# Mutating a minibinder against an archaeal imine deaminase

The starting design is a helical minibinder of 67 residues, modelled against a reactive intermediate/imine deaminase from Archaea.

Target sequence: MFEKRAVDLGGLRLAPYSPCITVGNHIWVAGQIGTDGGDSLKEQTSTALQKIDDLLSEAGSSKSDLVKVTVLLVDMSDFSEFNSIYGSWLEGTVLPARAAYAVKELPGGAKVEIVAEAFLGSGKR

Starting binder: SKTDAEIKAQLSAMELEDAIAWLKKTKDRGKLEQYRSVLKSMAAGTNDPRVKLGLELAIEAASELLS

Structure prediction before any mutation:
Amino acid sequence: MFEKRAVDLGGLRLAPYSPCITVGNHIWVAGQIGTDGGDSLKEQTSTALQKIDDLLSEAGSSKSDLVKVTVLLVDMSDFSEFNSIYGSWLEGTVLPARAAYAVKELPGGAKVEIVAEAFLGSGKR
Amino acid sequence: SKTDAEIKAQLSAMELEDAIAWLKKTKDRGKLEQYRSVLKSMAAGTNDPRVKLGLELAIEAASELLS
């Protein structure tokens, strides 16, 4: 029997949710925004991706273990810039499955939110 | 002109660091006072100690910005 375990970095949430959940080798990362990193799409994407890196690391995993990524954007014209940063971040990995689409609004006026799933140890060296 | 319910929904999707960033970027003092009021209502409505601590720290940050 695999226990459901919460993974966090000691951060505080303002409502009841976990930033990351593991069950056996399966890892779910809650949607991450990067507004604390700056106002630009570049700053927000880089910050959200770093948060995902940190949560995966705390779960004993890494971005090479990503199996699915969902990208929420308020403006699809930002997708090309997002892709450039995202692609560089995943260079050398087997790329995860992905969905990317527009939403009307994201929390805190964010330009991007990233939801991720990983399977521990699935990455190729 | 967001309603209190919309502001609560926004804050409920954030960790503390994101909320502080949003408060610091808020230039309109009336909006900032509304955000603090919603945070106080949320803090009164929870029995979860970690959530309550996060909300209290966000209230403190809003109060400092308003002082």

The binder's first helix and the loop after it lie against the target loop running from Glu105 to Gly108. Its second helix reaches target Ile33, Asp36, Asp39 and Lys51, while its fourth lines the target loop from Asp8 to Ala15.

All structures here are computed, and each effect reflects how a prediction scores the interface, with nothing measured. Every step mutates the current lead, the best design so far, and is compared with it.

## Step 1: p.Glu17His/p.Leu53Phe

Binder Glu17 only grazes target Asp36, and binder Leu53 rests against target Leu12. The variant is inferior by the score. His17 hydrogen-bonds to Asp36 and Phe53 keeps the Leu12 contact, but binder residues 11, 14 and 15 lose contacts with target Arg13 and Leu14, which may outweigh the new bond.

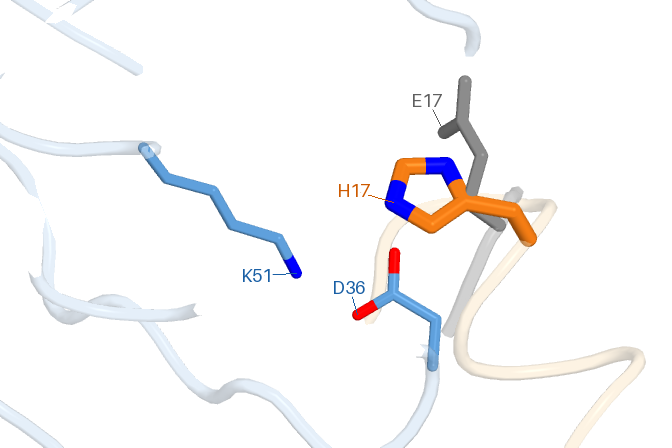
The p.Glu17His mutation near target Asp36 and Lys51, with the old side chain gray, the new one orange and target residues blue. Each close-up shows one of several predicted models, with close polar atoms joined by dashes; some don't hold up in repeat predictions, and the text doesn't count them.

## Step 2: p.Met14Leu/p.Lys25Arg

Binder Met14 touches target Pro107 and makes a backbone hydrogen bond with target Leu14. Binder Lys25 bonds to the backbone of target Thr35 and forms a salt bridge with Asp39.

The score is essentially unmoved, and the lead stays. The new leucine reaches Pro107 and Gly108 without the backbone bond, Arg25 switches to the Gly108 backbone, and binder Asp18 gains hydrogen bonds to Thr35 and Asp36. Gains and losses seem to cancel.

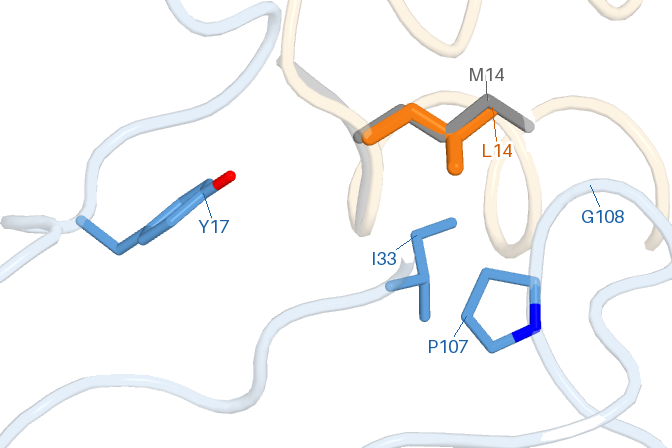
The p.Met14Leu mutation among target Tyr17, Ile33, Pro107 and Gly108.

## Step 3: p.Leu16Met/p.Val51Pro

Binder Leu16 holds target Leu12 through side-chain contact and a backbone hydrogen bond, while binder Val51 sits against target Leu14 and Ala15. Together the mutations are predicted to be severely damaging, and no reliable binding mode emerges. Proline lacks the amide hydrogen that helices rely on and could distort the fourth helix, though Met16 may contribute.

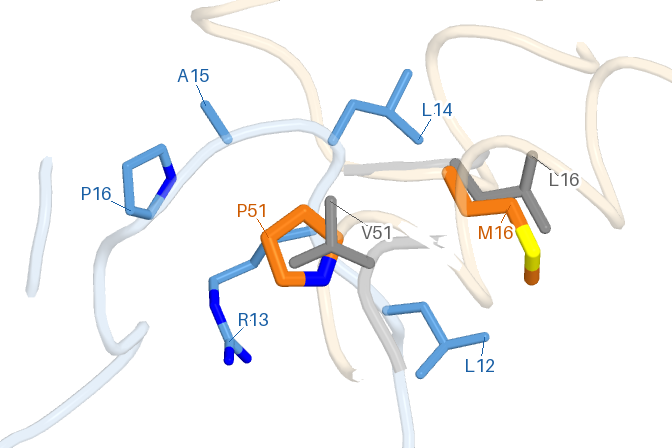
The p.Val51Pro and p.Leu16Met mutations beside target Leu12 through Pro16.

## Step 4: p.Gln10Met/p.Arg50Asn

Binder Gln10 lies against target Pro107 and hydrogen-bonds to Glu105 and the Gly108 backbone. Binder Arg50 pairs with target Asp8 and bonds to the Gly11 backbone, close to the like-charged Arg13.

This is a predicted loss. Met10 touches Glu105 and Pro107 without hydrogen bonding, and the short Asn50 hardly reaches the target. Polar anchors vanish at both sites, so either could be responsible.

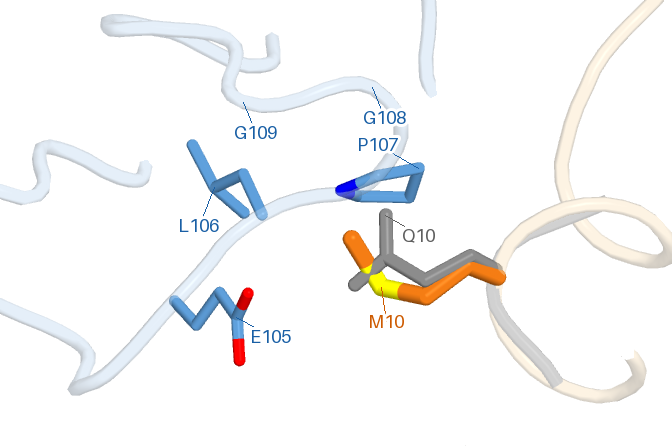
The p.Gln10Met mutation beside target Glu105 through Gly109.

## Step 5: p.Glu17Pro/p.Leu53Phe

Binder Glu17, at the fringe of target Asp36, and binder Leu53, against target Leu12, change again. The pair is predicted to be tolerated, without displacing the lead. Pro17 touches Asp36 and Phe53 retains Leu12, while binder Glu15 gains a salt bridge with target Arg13. Proline probably fits because it is near the start of its helix. Phenylalanine appears acceptable, pointing to His17 as the likelier problem in step 1.

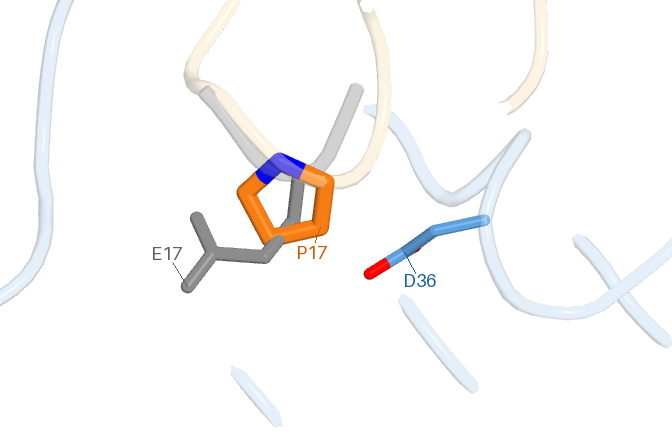
The p.Glu17Pro mutation next to target Asp36.

## Step 6: p.Leu11Asp/p.Leu16Tyr

Binder Leu11 and Leu16 make hydrophobic contact with target Leu14 and Leu12, respectively. The variant is expected to be a much weaker binder, and its placement is uncertain. Aspartate brings a charge to a greasy patch, and tyrosine may be too bulky beside Leu12.

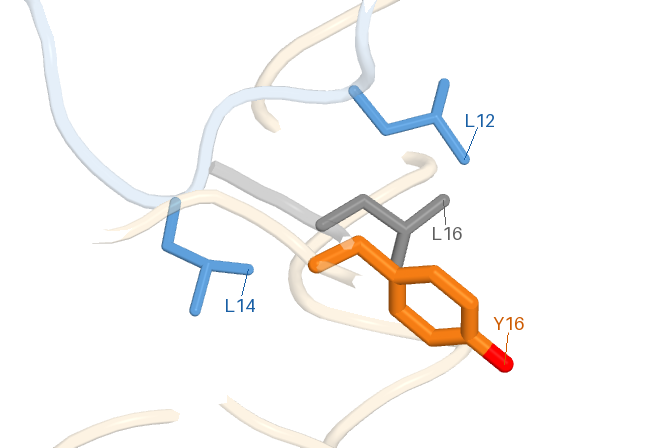
The p.Leu16Tyr mutation near target Leu12 and Leu14.

## Step 7: p.Asp18Lys/p.Lys25His

Binder Asp18 touches target Ile33 and pairs with Lys51, despite the nearby acid Asp36. Binder Lys25 engages target Thr35 and Asp39. The changes are predicted to destabilize the complex greatly, leaving no trustworthy arrangement. Lys18 would plausibly repel Lys51, while the shorter, mostly neutral histidine is a poor partner for Asp39.

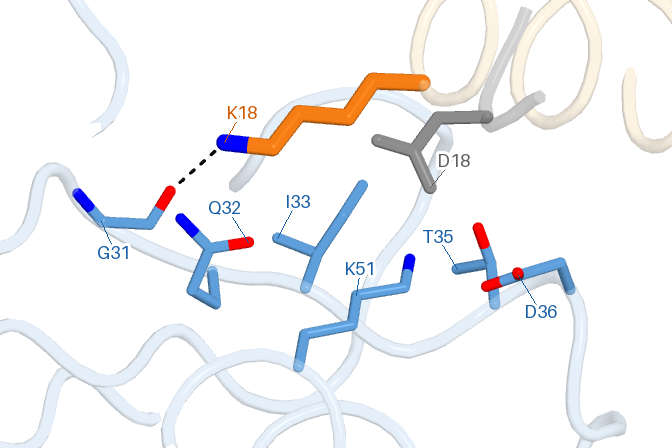
The p.Asp18Lys mutation among target Ile33, Thr35, Asp36 and Lys51.

## Step 8: p.Met14Leu/p.Glu15Thr

Binder Met14 contacts target Pro107 and the backbone of target Leu14, and binder Glu15 leans on target Arg13. Neither gain nor loss is predicted, so the lead is unchanged. The leucine keeps the methionine's contacts and adds Gly108, but Thr15 makes only glancing contact and binder Arg50 loses its bridge to target Asp8. Better packing may offset those losses.

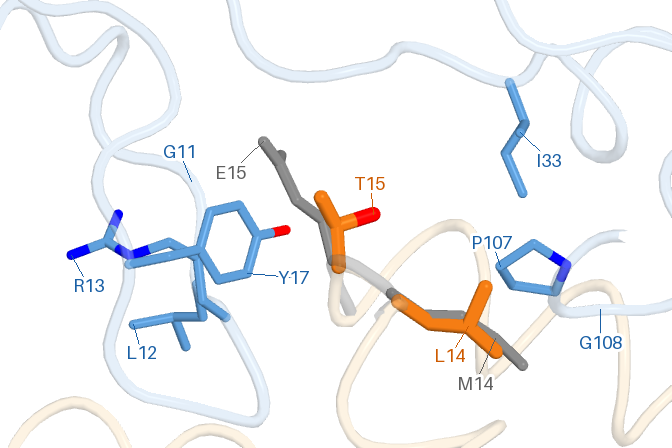
The p.Met14Leu and p.Glu15Thr mutations near target Arg13, Tyr17, Pro107 and Gly108.

## Step 9: p.Gln10Val/p.Leu55Val

Binder Gln10 hydrogen-bonds to target Glu105 and Gly108, and binder Leu55 meets target Leu14. A large predicted loss follows, with no dependable model of the complex. Valine's side chain cannot hydrogen-bond, has less reach than either original and is less suited to helices, so both sites could suffer.

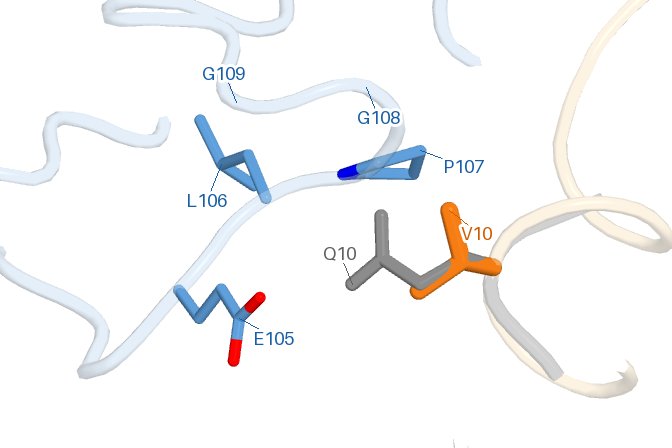
The p.Gln10Val mutation facing target Glu105 through Gly109.

## Step 10: p.Gln10Glu/p.Met14His

Binder Gln10 and Met14 both touch target Pro107, with the glutamine also bonding to Glu105 and Gly108. By the score, the variant is far inferior, and it cannot be placed with confidence. Glutamate would trade a hydrogen-bond donor for a negative charge beside Glu105, and histidine may be too polar for the Pro107 surface.

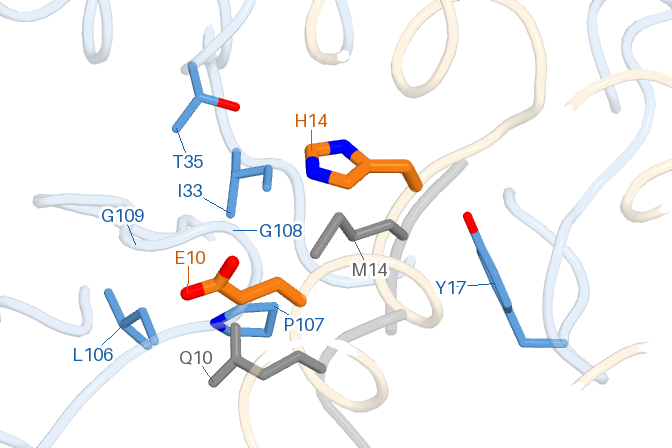
The p.Met14His and p.Gln10Glu mutations near target Tyr17, Ile33, Pro107 and Gly108.

## Step 11: p.Met14Leu/p.Asp18Glu

Binder Met14 lies on target Pro107 and bonds to the target Leu14 backbone, while binder Asp18 touches target Ile33 and pairs with Lys51. The result is a large predicted gain, and this design becomes the current lead.

The leucine adds contact with Gly108, Glu18 keeps the aspartate's partners, and binder Leu11 loses touch with target Leu14. These small shifts do not explain so large an effect. Since p.Met14Leu appeared in two neutral pairs, the longer acid may matter, perhaps by reaching Lys51 more comfortably, but it is not tested alone.

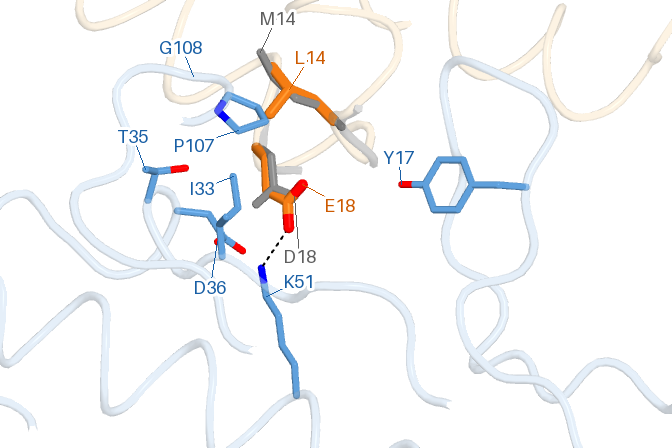
The p.Met14Leu and p.Asp18Glu mutations among target Ile33, Asp36, Lys51, Pro107 and Gly108.

## Step 12: p.Glu18Lys/p.Arg50Glu

Binder Glu18 and Arg50 form salt bridges with target Lys51 and Asp8, respectively. Reversing both charges is predicted to be highly damaging. Lys18 finds target Asp36 but gives up Ile33 and Lys51, and Glu50 only skims Leu12 and Arg13. Binder Leu14 also loses Pro107 and its backbone bond. The new salt bridge seems poor compensation.

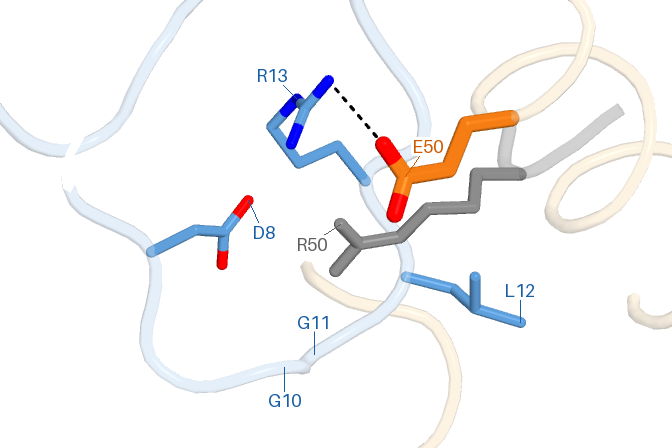
The p.Arg50Glu mutation near target Asp8, Gly11, Leu12 and Arg13.

## Step 13: p.Gln10Met/p.Glu18Asp

Binder Gln10 bonds to target Glu105 and Gly108, while binder Glu18 contacts target Ile33 and Lys51. A much weaker binder is expected from this pair. Met10 lies along Glu105, Leu106 and Pro107 without hydrogen bonds. Asp18 keeps the salt bridge and adds bonds to Thr35 and the Asp36 backbone. Losing the glutamine's bonds is a plausible cost, and the shorter acid may add to it.

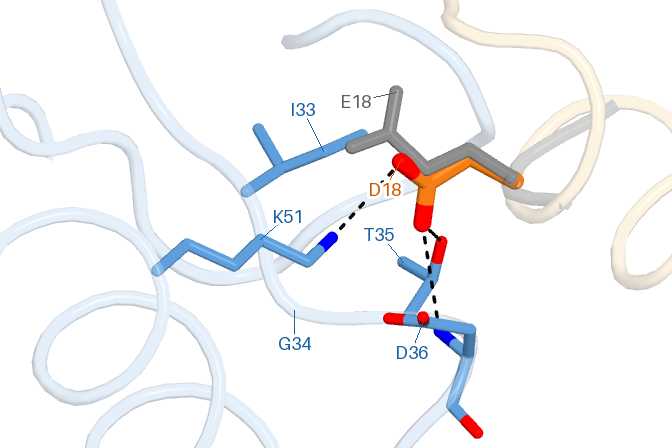
The p.Glu18Asp mutation beside target Ile33, Thr35, Asp36 and Lys51.

## Step 14: p.Lys2Arg/p.Val51Ile

Binder Lys2 forms a salt bridge with target Glu105, and binder Val51 touches target Leu14 and Ala15. The mutations are predicted to stabilize the complex, and both join the current lead.

Arg2 preserves the bridge and Ile51 extends to target Pro16, although binder Leu14 loses its backbone bond and binder Glu15 leaves target Arg13. Isoleucine's extra carbon may fill the space better, but arginine could share the credit.

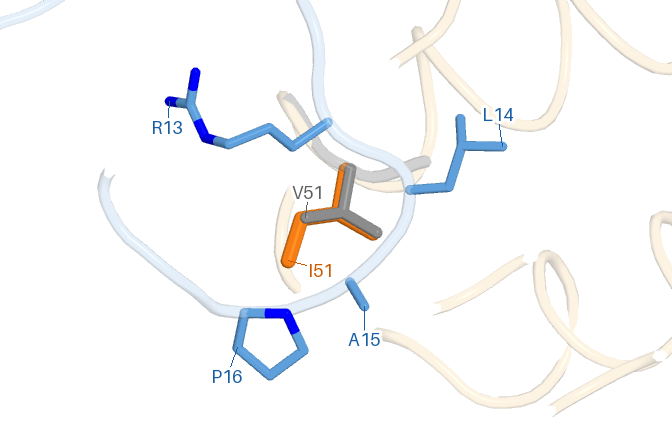
The p.Val51Ile mutation against target Arg13, Leu14, Ala15 and Pro16.

## Step 15: p.Ala13Glu/p.Ala19Asp

Binder Ala13 sits against target Pro107, and binder Ala19 just brushes target Leu14. The variant is markedly inferior by the score and yields no convincing binding mode. Larger, charged side chains probably crowd these nonpolar sites or disturb the binder's own packing.

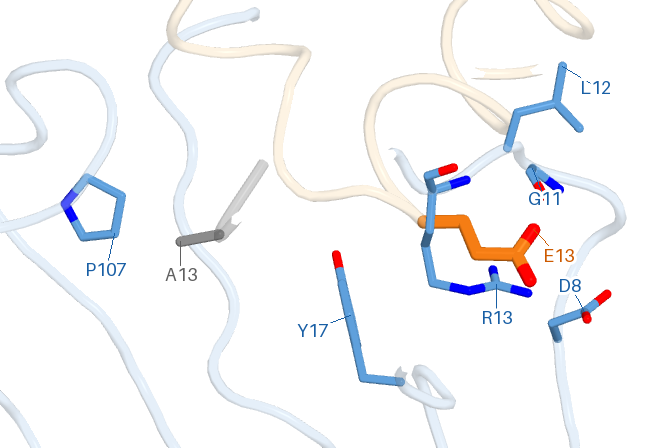
The p.Ala13Glu mutation, overlaid on the earlier design's pose, near target Arg13, Tyr17 and Pro107.

## Step 16: p.Glu17Ala/p.Glu18Asp

Binder Glu17 scarcely meets target Asp36, while binder Glu18 engages target Ile33 and Lys51. The outcome is a predicted loss. Ala17 touches Asp36, and Asp18 retains its neighbors while adding hydrogen bonds to Thr35 and Asp36, so the contacts do not account for the decline. Together with steps 11 and 13, it suggests that glutamate suits position 18 better.

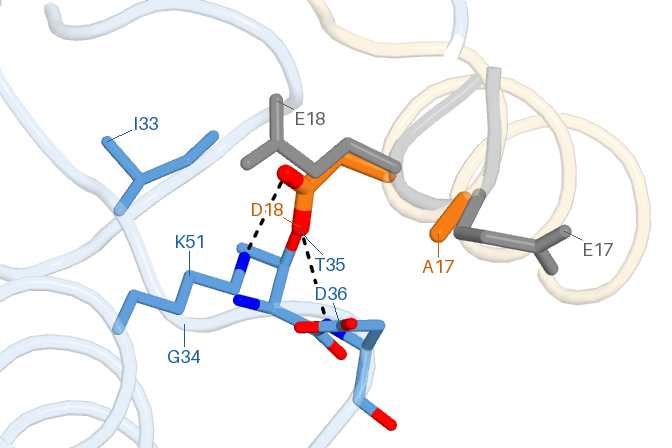
The p.Glu18Asp and p.Glu17Ala mutations near target Ile33, Thr35, Asp36 and Lys51.

## Step 17: p.Arg50His/p.Ile51Val

In the current lead, binder Arg50 engages target Asp8, Gly11 and Leu12, and binder Ile51 spans target Leu14, Ala15 and Pro16. This variant is expected to bind more weakly. His50 keeps Leu12 and hydrogen-bonds to Arg13 but loses Asp8 and Gly11, while Val51 falls short of Pro16. Either retreat could explain the result.

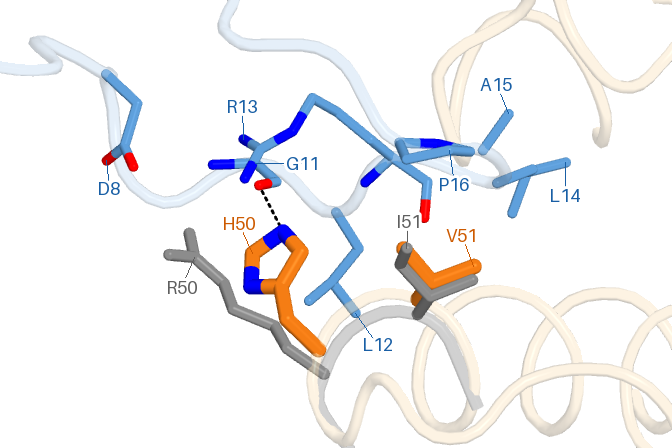
The p.Arg50His and p.Ile51Val mutations along target Asp8 and Gly11 through Pro16.

## Step 18: p.Arg50Lys/p.Leu55His

Binder Arg50 contacts target Asp8, Gly11 and Leu12, and binder Leu55 rests on target Leu14. The score is about level, so the lead stands. Lys50 retains only Leu12, while His55 keeps Leu14 and adds a hydrogen bond to its backbone. That bond may compensate, or a long, positive side chain at position 50 may be enough without the salt bridge.

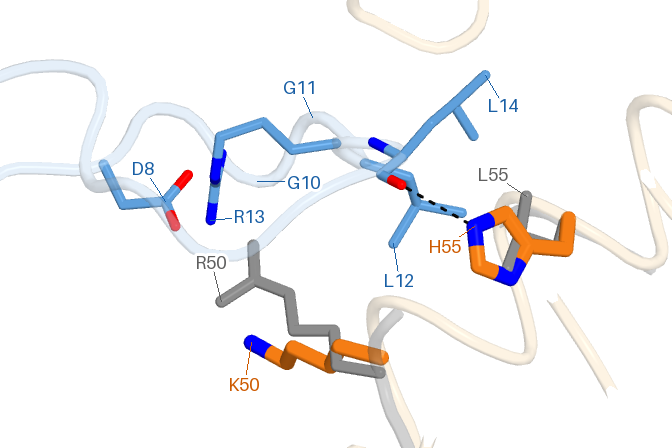
The p.Arg50Lys and p.Leu55His mutations near target Asp8, Gly11, Leu12 and Leu14.

## Step 19: p.Arg50Thr/p.Ile51Leu

Binder Arg50 reaches target Asp8, Gly11 and Leu12, beside binder Ile51 on target Leu14 through Pro16. The pair is predicted to destabilize the complex. Leu51 covers the same residues plus Arg13, whereas Thr50 is almost out of contact. The short, uncharged threonine is the likelier cause, though leucine's different shape could also matter.

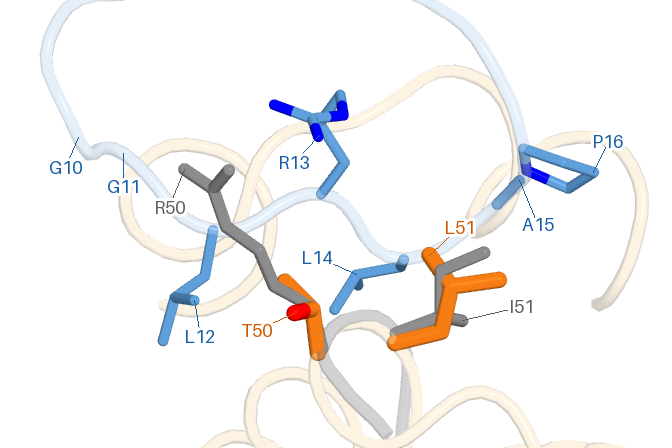
The p.Ile51Leu and p.Arg50Thr mutations along target Gly10 through Pro16.

## The final design

The best design comes from step 14 and carries p.Lys2Arg/p.Met14Leu/p.Asp18Glu/p.Val51Ile. It is far superior to the start by the score, and its interface is predicted with confidence.

Final binder: SRTDAEIKAQLSALELEEAIAWLKKTKDRGKLEQYRSVLKSMAAGTNDPRIKLGLELAIEAASELLS

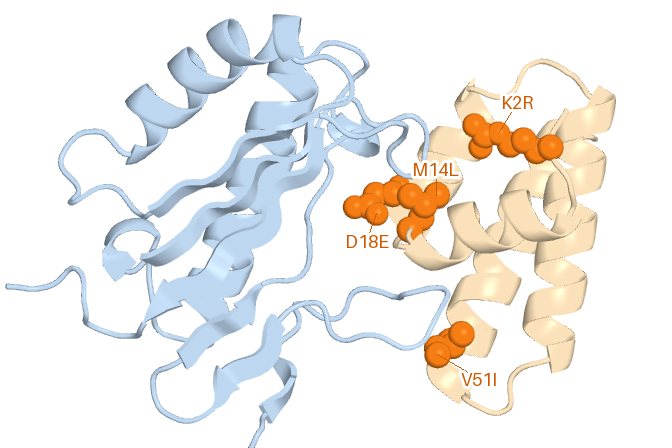
The whole final complex, with the target pale blue, the binder pale orange and the side chains that differ from the start as orange spheres.

## What this target wants from a binder

Because the mutations came in pairs, the preferences at single positions are inferences. Around target Glu105 through Gly108, the predictions favor a positive residue at binder position 2, a hydrogen-bonding glutamine at 10, a small alanine at 13 and a hydrophobic leucine at 14, with Trp22, never varied, covering Gly108. Near target Ile33 and Lys51, they favor an acid at binder position 18, preferably glutamate. Binder Lys25 supplies a partner for target Asp39, though arginine there appears tolerable.

Along target Asp8 through Pro16, the predictions favor leucine at binder position 16, a long, positive side chain at 50 and isoleucine at 51. Binder positions 53 and 55 cover target Leu12 and Leu14 and seem more flexible, accepting phenylalanine and histidine, respectively.

The predictions argue against reversing the charges at binder positions 18 and 50, replacing Gln10 or Leu16, putting acids at the nonpolar positions 11, 13 and 19, and placing proline at 51 in the fourth helix. Extra hydrogen bonds alone are no guarantee of a predicted gain: the changes that prevail here keep each residue's chemistry and adjust its length or shape.